# Nanobody design against an E. coli fructose-like EIIB component

The target is PTS system fructose-like EIIB component 2 from Escherichia coli O6:H1.

Target sequence: MTKIIAVTACPSGVAHTYMAAEALESAAKAKGWEVKVETQGSIGLENELTAEDVASADMVILTKDIGIKFEERFAGKTIVRVNISDAVKRADAIMSKIEAHLAQTA

Starting nanobody, numbered sequentially along the chain: DVQLVESGGGLVQPGGSLRLSCVASGFTLDDYTVGWVRQAPGKGLEWVSEIWGDIMEMYADSVKGRFAISRDNAKNTLYLQMNRLKPEDTAVYYCARGESLPAGIDYAGQGTQVTVSS

Every structure and outcome described here is a computed prediction, and none rests on a binding measurement.

## The loops facing the target's helices

The first candidate changes proline 102 to tyrosine in the binder's CDR3, where the proline only grazes target Gln104. It ranks about level with its parent, the starting design, and the edit is not kept. The tyrosine lies against target Gln104 and Thr105, but binder Ser100 loses its packing against Gln104, so the larger ring may simply trade one contact for another.

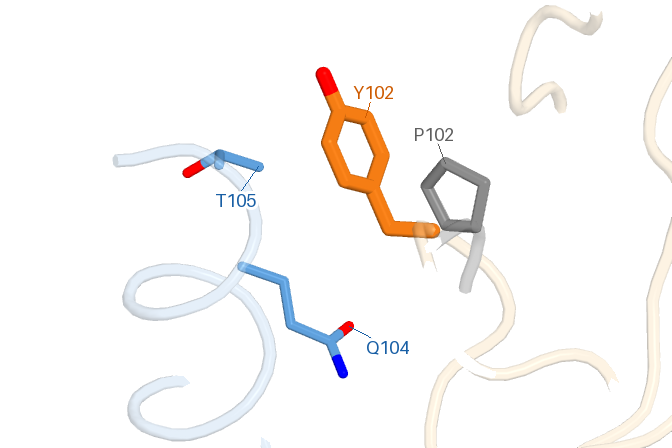
Proline 102 to tyrosine, with the old side chain in gray, the new one in orange, and target Gln104 and Thr105 in blue. These views use one predicted model apiece and draw its polar contacts as dashes; only those that persist from model to model count as bonds in the text.

In CDR2, the next edit is tryptophan 52 to isoleucine, replacing a ring that rests on target Ala93 and Lys97. Predicted affinity falls, and the parent stays. The candidate cannot be placed reliably on the target, so its contacts are unknown. A short branched side chain may be unable to cover the helix as the broad indole does.

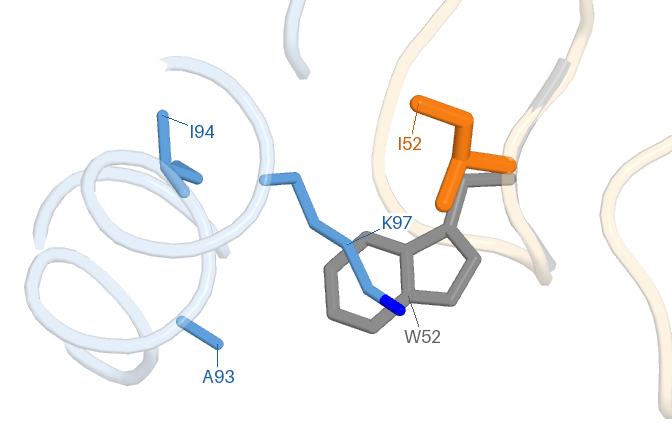
Tryptophan 52 to isoleucine, beside target Ala93, Ile94 and Lys97.

Aspartate 54 to tyrosine alters a CDR2 residue at the fringe of target Asn83 and Asp86. This edit is expected to reduce affinity and is dropped. The tyrosine is just as peripheral as the aspartate, and the scattered contact changes elsewhere do not explain the result.

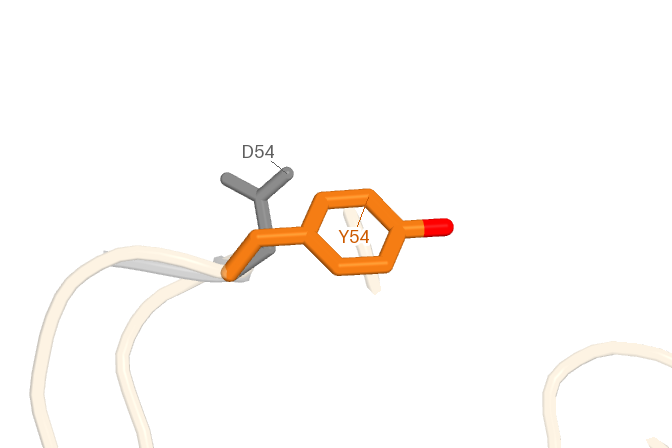
Aspartate 54 to tyrosine, with no target residue close enough to be drawn.

Another candidate pairs aspartate 30 to serine, at a CDR1 position with no lasting target contact, with tryptophan 52 to aspartate, at the ring over target Ala93 and Lys97. It ranks worse, and neither edit is kept. Ser30 stays out of the interface. Asp52 still meets Lys97 but no longer reaches Ala93, and binder Thr33 stops leaning on Lys97. Loss of the ring's broad surface is the likely cause, in line with the isoleucine result, though it is not isolated here.

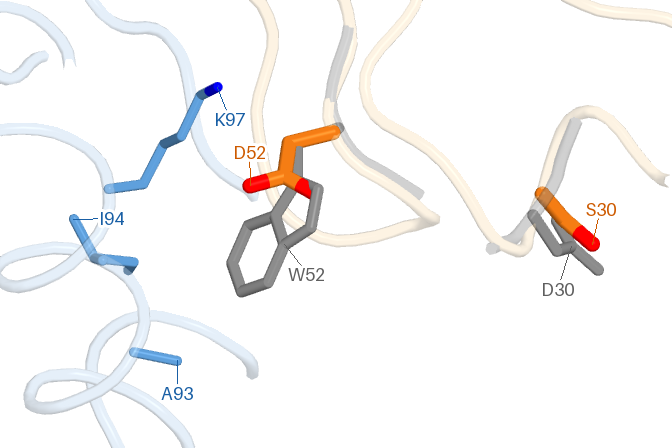
Tryptophan 52 to aspartate and aspartate 30 to serine, with target Ala93, Ile94 and Lys97.

Aspartate 30 to serine next comes with isoleucine 55 to leucine, in CDR2, where the isoleucine sits against target Arg90 and Ile94. The pair is computed to be unfavorable and is set aside. Leu55 keeps those partners and adds Ala93, while Ser30 again makes no steady contact. Elsewhere, binder Thr33 lets go of target Lys97, and binder Trp47 of target His101. Those losses may outweigh the added packing, but neither edit can be singled out.

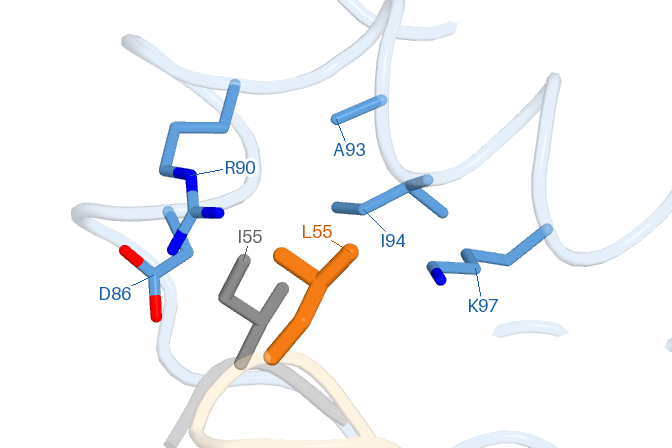
Isoleucine 55 to leucine, among target Asp86, Arg90, Ala93, Ile94 and Lys97.

## The strand pairing and the outlying polar contacts

Threonine 33 to aspartate, glutamate 57 to glutamine and serine 100 to tyrosine are made together. In the parent, Thr33 of CDR1 hydrogen-bonds to target Lys97, and Ser100 of CDR3 to target Gln104. Glu57 forms a salt bridge with target Lys64 and pairs its backbone with that of Arg81 on a target strand. Predicted affinity falls steeply, so the parent stands. No trustworthy complex emerges. Glutamine would give up the salt bridge and tyrosine might crowd the helix, but both explanations are conjecture.

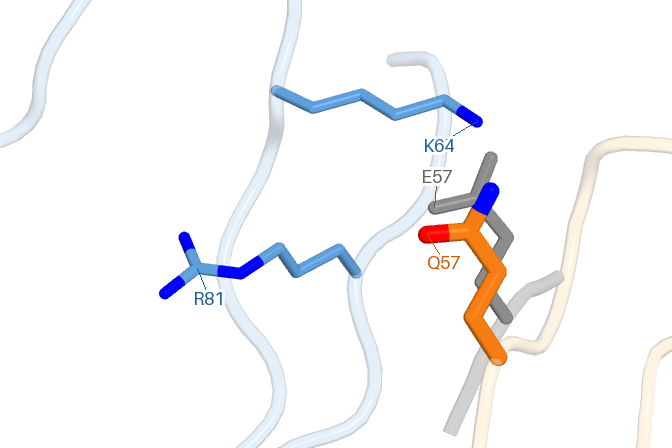
Glutamate 57 to glutamine, near target Lys64 and Arg81.

The same positions, facing target Lys97, Lys64 and Gln104, then take threonine 33 to glutamine, glutamate 57 to tryptophan and serine 100 to leucine. Predicted affinity is essentially unchanged, and the edits are not adopted. Gln33 keeps the hydrogen bond to Lys97, and Leu100 lies against target Ala100 and Gln104. Trp57 preserves the backbone bond and rests on target Lys64 and Arg81, whose long side chains offer nonpolar surface as well as charge. Packing appears able to make up for the lost salt bridge, at least in this combination.

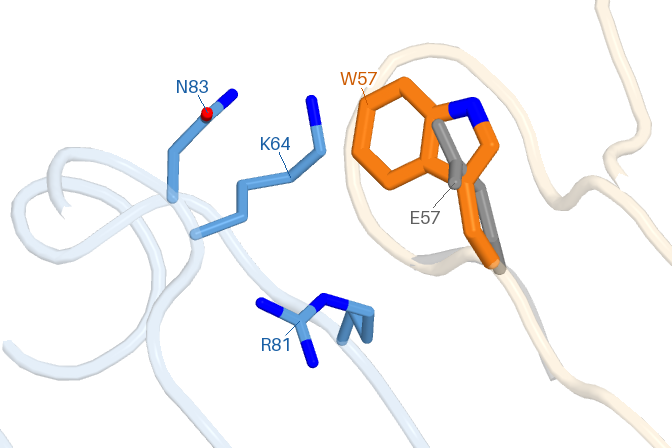
Glutamate 57 to tryptophan, with target Lys64, Arg81 and Asn83.

## The helical surface from Asp86 to Thr105

Glutamate 50 to glutamine, at the start of CDR2, is combined with proline 102 to isoleucine. The glutamate has only glancing contact with target Lys97 and His101, as does the proline with target Gln104. This candidate ranks better and becomes the parent. Ile102 settles against target His101 and Gln104, while Gln50 stays at the margin of His101. A nonpolar side chain that reaches the histidine ring, which the earlier tyrosine does not, is a plausible reason. Removing the charge at position 50 could also contribute.

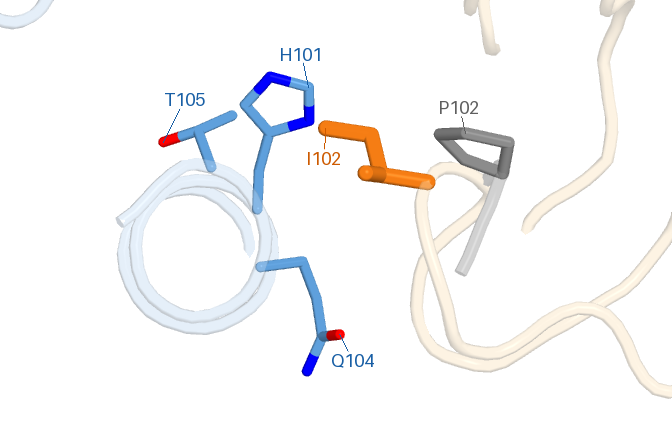
Proline 102 to isoleucine, alongside target His101, Gln104 and Thr105.

The next candidate carries valine 34 to threonine, isoleucine 55 to leucine and alanine 103 to glycine. In this parent, Val34 at the end of CDR1 has no steady target partner, Ile55 touches target Asp86 and Ile94, and Ala103 in CDR3 touches target Gln104. The set is expected to enhance affinity, and all three edits are carried forward. Leu55 spans target Asp86, Arg90, Ala93 and Ile94, while Thr34 stays out of contact and Gly103 only skims Gln104. Binder Asp54 gains a salt bridge to target Arg90, and binder Ser100 a hydrogen bond to target His101. Since the same leucine appears in an earlier candidate that ranks worse, the gain may come from how the loops settle together.

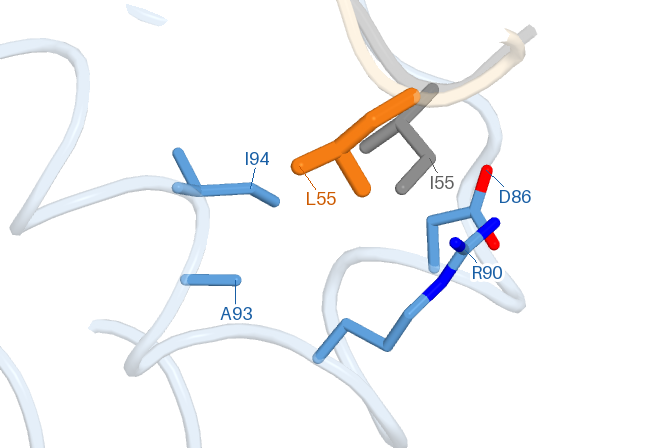
Isoleucine 55 to leucine, facing target Asp86, Arg90, Ala93 and Ile94.

## The junction of strand and helix

Methionine 58 to isoleucine is tried with isoleucine 102 to arginine. Met58 reaches from the binder's pairing strand to target Met59, Val80 and His101, and Ile102 now covers target His101, Gln104 and Thr105. The candidate ranks far worse and is discarded. Its position on the target is too uncertain to read contacts from. Isoleucine may lack the reach and flexibility of methionine, and arginine brings a charge to a spot that a nonpolar group seems to suit.

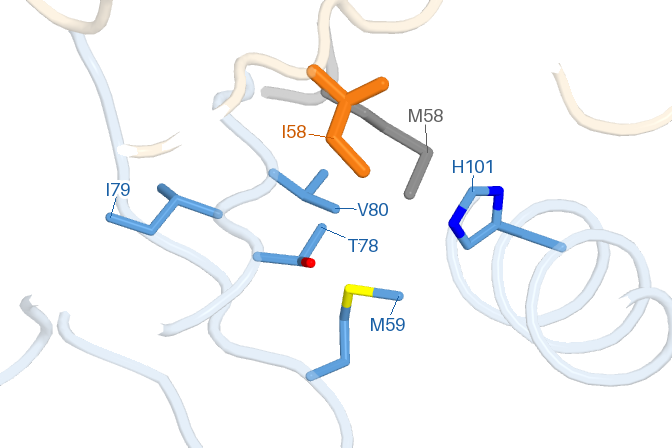
Methionine 58 to isoleucine, with target Met59, Thr78, Ile79, Val80 and His101.

Along the same binder strand come methionine 56 to glutamine, glutamate 57 to aspartate and tyrosine 59 to tryptophan. Met56 nestles among target Val80, Ile94 and Lys97. Glu57 bonds to target Lys64 and the Arg81 backbone, while Tyr59 pairs with the backbone of target Ile79 and leans on Arg81. These edits are expected to hurt greatly and are not kept. The nanobody is modelled in a different pose: Gln56 has no steady partner, Asp57 hydrogen-bonds to target His101 and touches Gln104, and Trp59 lies by target Ala100 and Gln104. The original strand pairing is gone, which suggests that these side chains together help hold it in place.

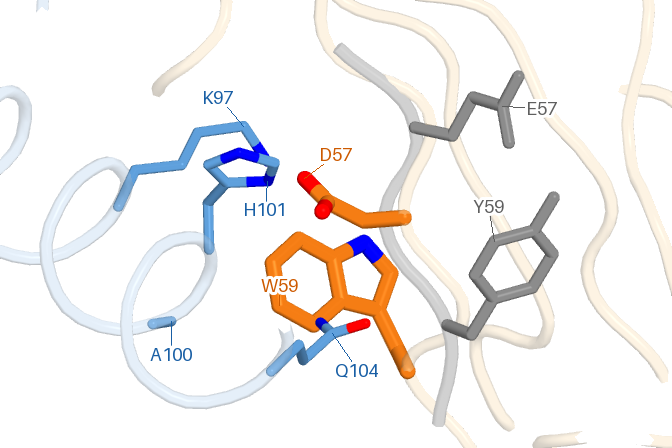
Glutamate 57 to aspartate and tyrosine 59 to tryptophan, with the old binder laid onto the new pose beside target Lys97, Ala100, His101 and Gln104.

Glutamate 57 to tryptophan returns, now with methionine 58 to aspartate and serine 100 to asparagine. The old residues supply, respectively, the salt bridge to target Lys64, the packing among target Met59, Val80 and His101, and a hydrogen bond to His101. The combination is computed to be strongly unfavorable, leaving the parent in place. There is no dependable pose to inspect. Trp57 is tolerated in an earlier combination, so suspicion falls mainly on burying a charged aspartate in a largely nonpolar site, though Asn100 may share the blame.

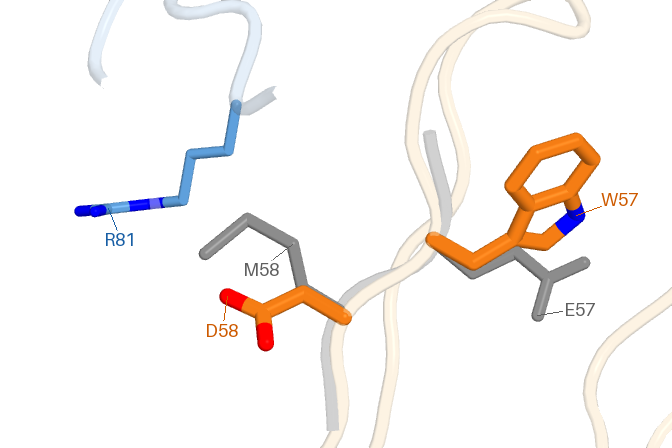
Methionine 58 to aspartate and glutamate 57 to tryptophan near target Arg81, with the old binder laid onto the new pose.

Isoleucine 102 to valine removes one carbon from the side chain lying on target His101, Gln104 and Thr105. The candidate probably ranks worse, and isoleucine is retained. Valine reaches the same residues, while binder Met56 loses touch with target Ile94. The smaller group may fill the site less well, but the contacts give no firm explanation.

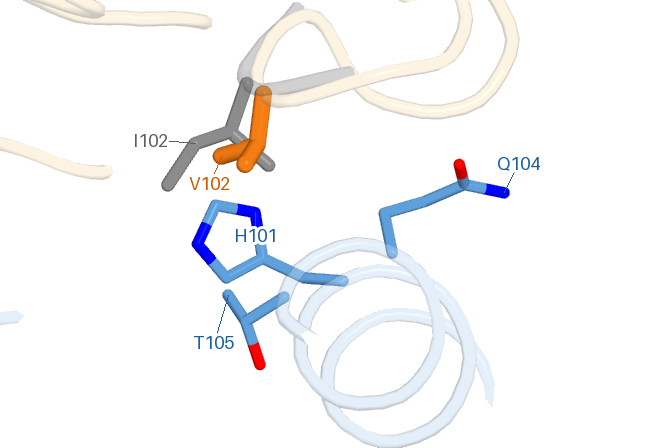
Isoleucine 102 to valine, next to target His101, Gln104 and Thr105.

Methionine 56 to alanine shortens the side chain set among target Val80, Ile94 and Lys97. Predicted affinity falls, so the methionine stays. Ala56 only brushes target Val80, Arg81 and Val82. Binder Trp52 picks up target Val80 and Ile98, apparently moving into the vacancy, while binder Trp47 loses target Thr78 and His101. This single edit suggests that position 56 needs enough length to bridge the target's strand and helix.

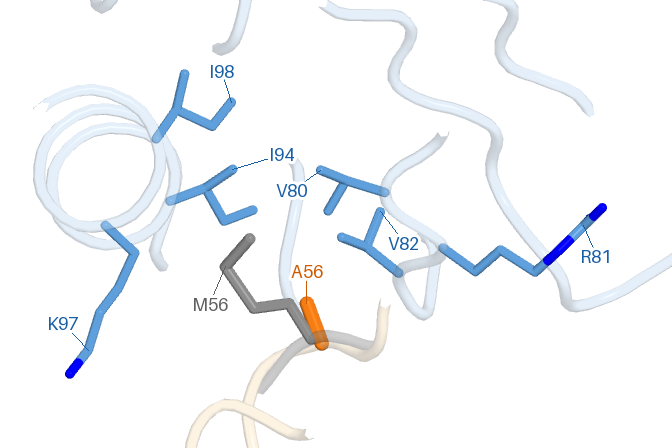
Methionine 56 to alanine, with target Val80, Arg81, Val82, Ile94, Lys97 and Ile98.

Methionine 58 to tyrosine and tyrosine 59 to isoleucine alter adjacent strand positions. The methionine contacts target Met59, Val80 and His101, and the tyrosine contacts target Ile79 and Arg81. The pair is expected to reduce affinity sharply and is rejected. No convincing placement is found. A rigid ring may not fit where methionine does, and isoleucine offers less flat surface to Arg81, but the effects cannot be separated.

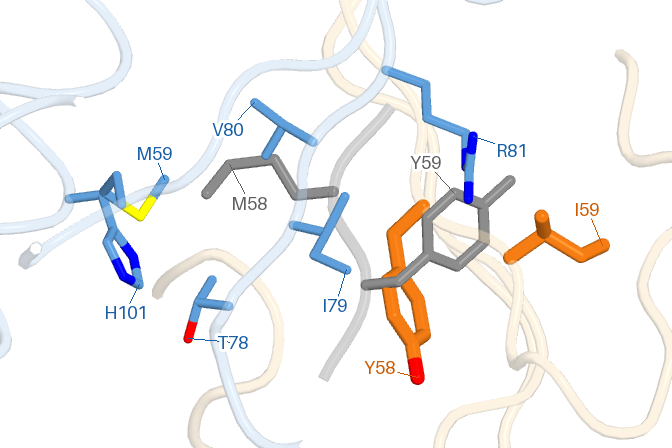
Methionine 58 to tyrosine and tyrosine 59 to isoleucine, with target Met59, Thr78 through Arg81, and His101.

## CDR2 and CDR3 along the helices

Tryptophan 52 to aspartate is now combined with leucine 55 to valine. In the parent, the tryptophan rests on target Lys97, and the leucine on target Asp86, Arg90, Ala93 and Ile94. The candidate ranks far worse, and the parent is unchanged. Asp52 does form a salt bridge with Lys97, but Val55 reaches only Arg90 and Ile94. The binder also loses its Asp54 salt bridge to target Arg90 and its Ser100 hydrogen bond to target His101. The new charge pair seems a poor exchange for the lost packing and polar bonds.

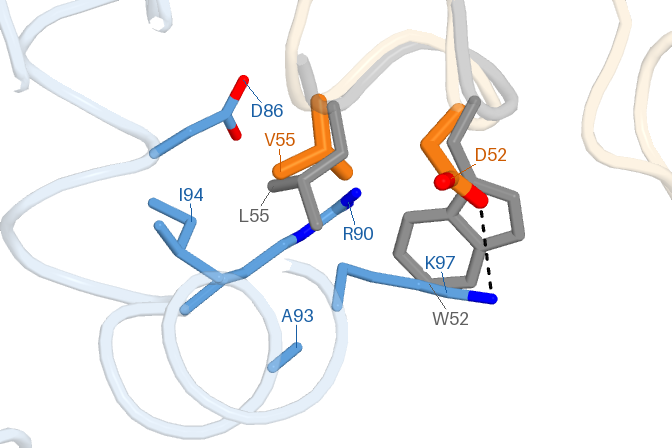
Leucine 55 to valine and tryptophan 52 to aspartate, opposite target Asp86, Arg90, Ala93, Ile94 and Lys97.

Methionine 56 to glutamine is paired with glycine 103 to histidine. The methionine lies among target Val80, Ile94 and Lys97, while the glycine just reaches target Gln104. Predicted affinity falls a long way, and both edits are dropped. The modelled complex is too uncertain to interpret. A polar amide plausibly suits the nonpolar site poorly, as both candidates with Gln56 fare badly, but neither isolates it, and histidine could also crowd CDR3.

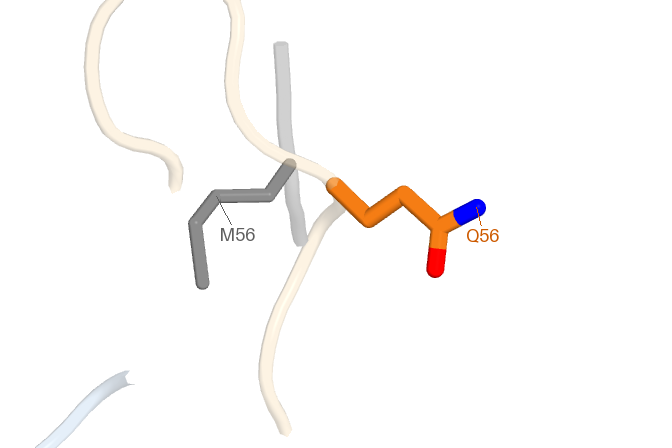
Methionine 56 to glutamine, with the old binder laid onto the new pose and no target residue near enough to be drawn.

Glycine 104 to asparagine adds a side chain at a CDR3 position that makes only faint contact with target Gln104. The edit is expected to help and is kept. Asn104 remains just as marginal, so the contacts do not explain the gain. One possibility is that replacing a flexible glycine steadies the loop.

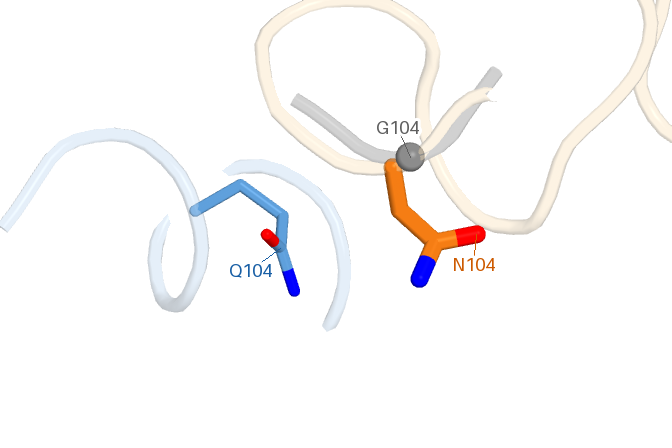
Glycine 104 to asparagine in the binder, near target Gln104.

## The whole interface

The best design carries valine 34 to threonine, glutamate 50 to glutamine, isoleucine 55 to leucine, proline 102 to isoleucine, alanine 103 to glycine and glycine 104 to asparagine. It ranks far better than the starting nanobody, and its interface is predicted with confidence.

Final sequence: DVQLVESGGGLVQPGGSLRLSCVASGFTLDDYTTGWVRQAPGKGLEWVSQIWGDLMEMYADSVKGRFAISRDNAKNTLYLQMNRLKPEDTAVYYCARGESLIGNIDYAGQGTQVTVSS

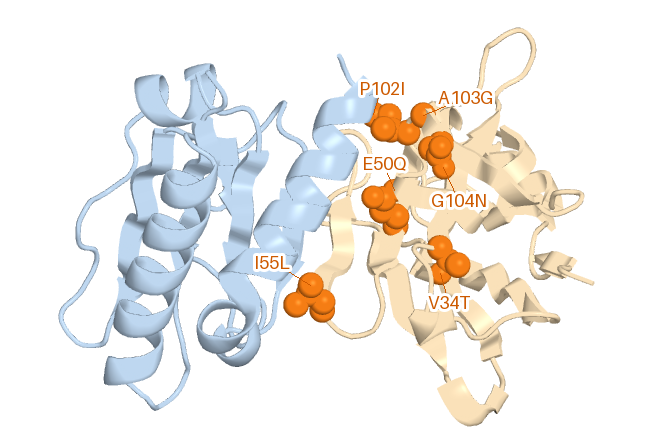
The whole final complex, with the target in pale blue, the binder in pale orange, and side chains that differ from the start as orange spheres.

The predictions favor a binder that pairs with the target's strand, using the backbones of positions 57 and 59 to bond to target Arg81 and Ile79. Long, flexible, nonpolar side chains at 56 and 58, both methionine here, fill the space between that strand and the helix. Position 57 appears to accept either a glutamate that pairs with target Lys64 or, alongside other edits, a tryptophan. Binder Trp47 covers target Thr78 and His101, and binder Asp61 and Lys64 hydrogen-bond to the target backbone at Phe74, Gly76 and Lys77, although no edit tests these positions.

Along the helices, the favored arrangement has a broad aromatic ring at 52 over target Lys97, aspartate at 54 opposite target Arg90, and leucine at 55 together with its companion edits. In CDR3, it has serine at 100 and isoleucine at 102 against target His101, followed by glycine and asparagine.

The predictions argue against shrinking Trp52 or Met56, and probably Ile102. They also disfavor every tested combination that puts a polar group at 56 or a charged, branched or aromatic one at 58. A new salt bridge is not expected to pay off when it costs the surrounding packing.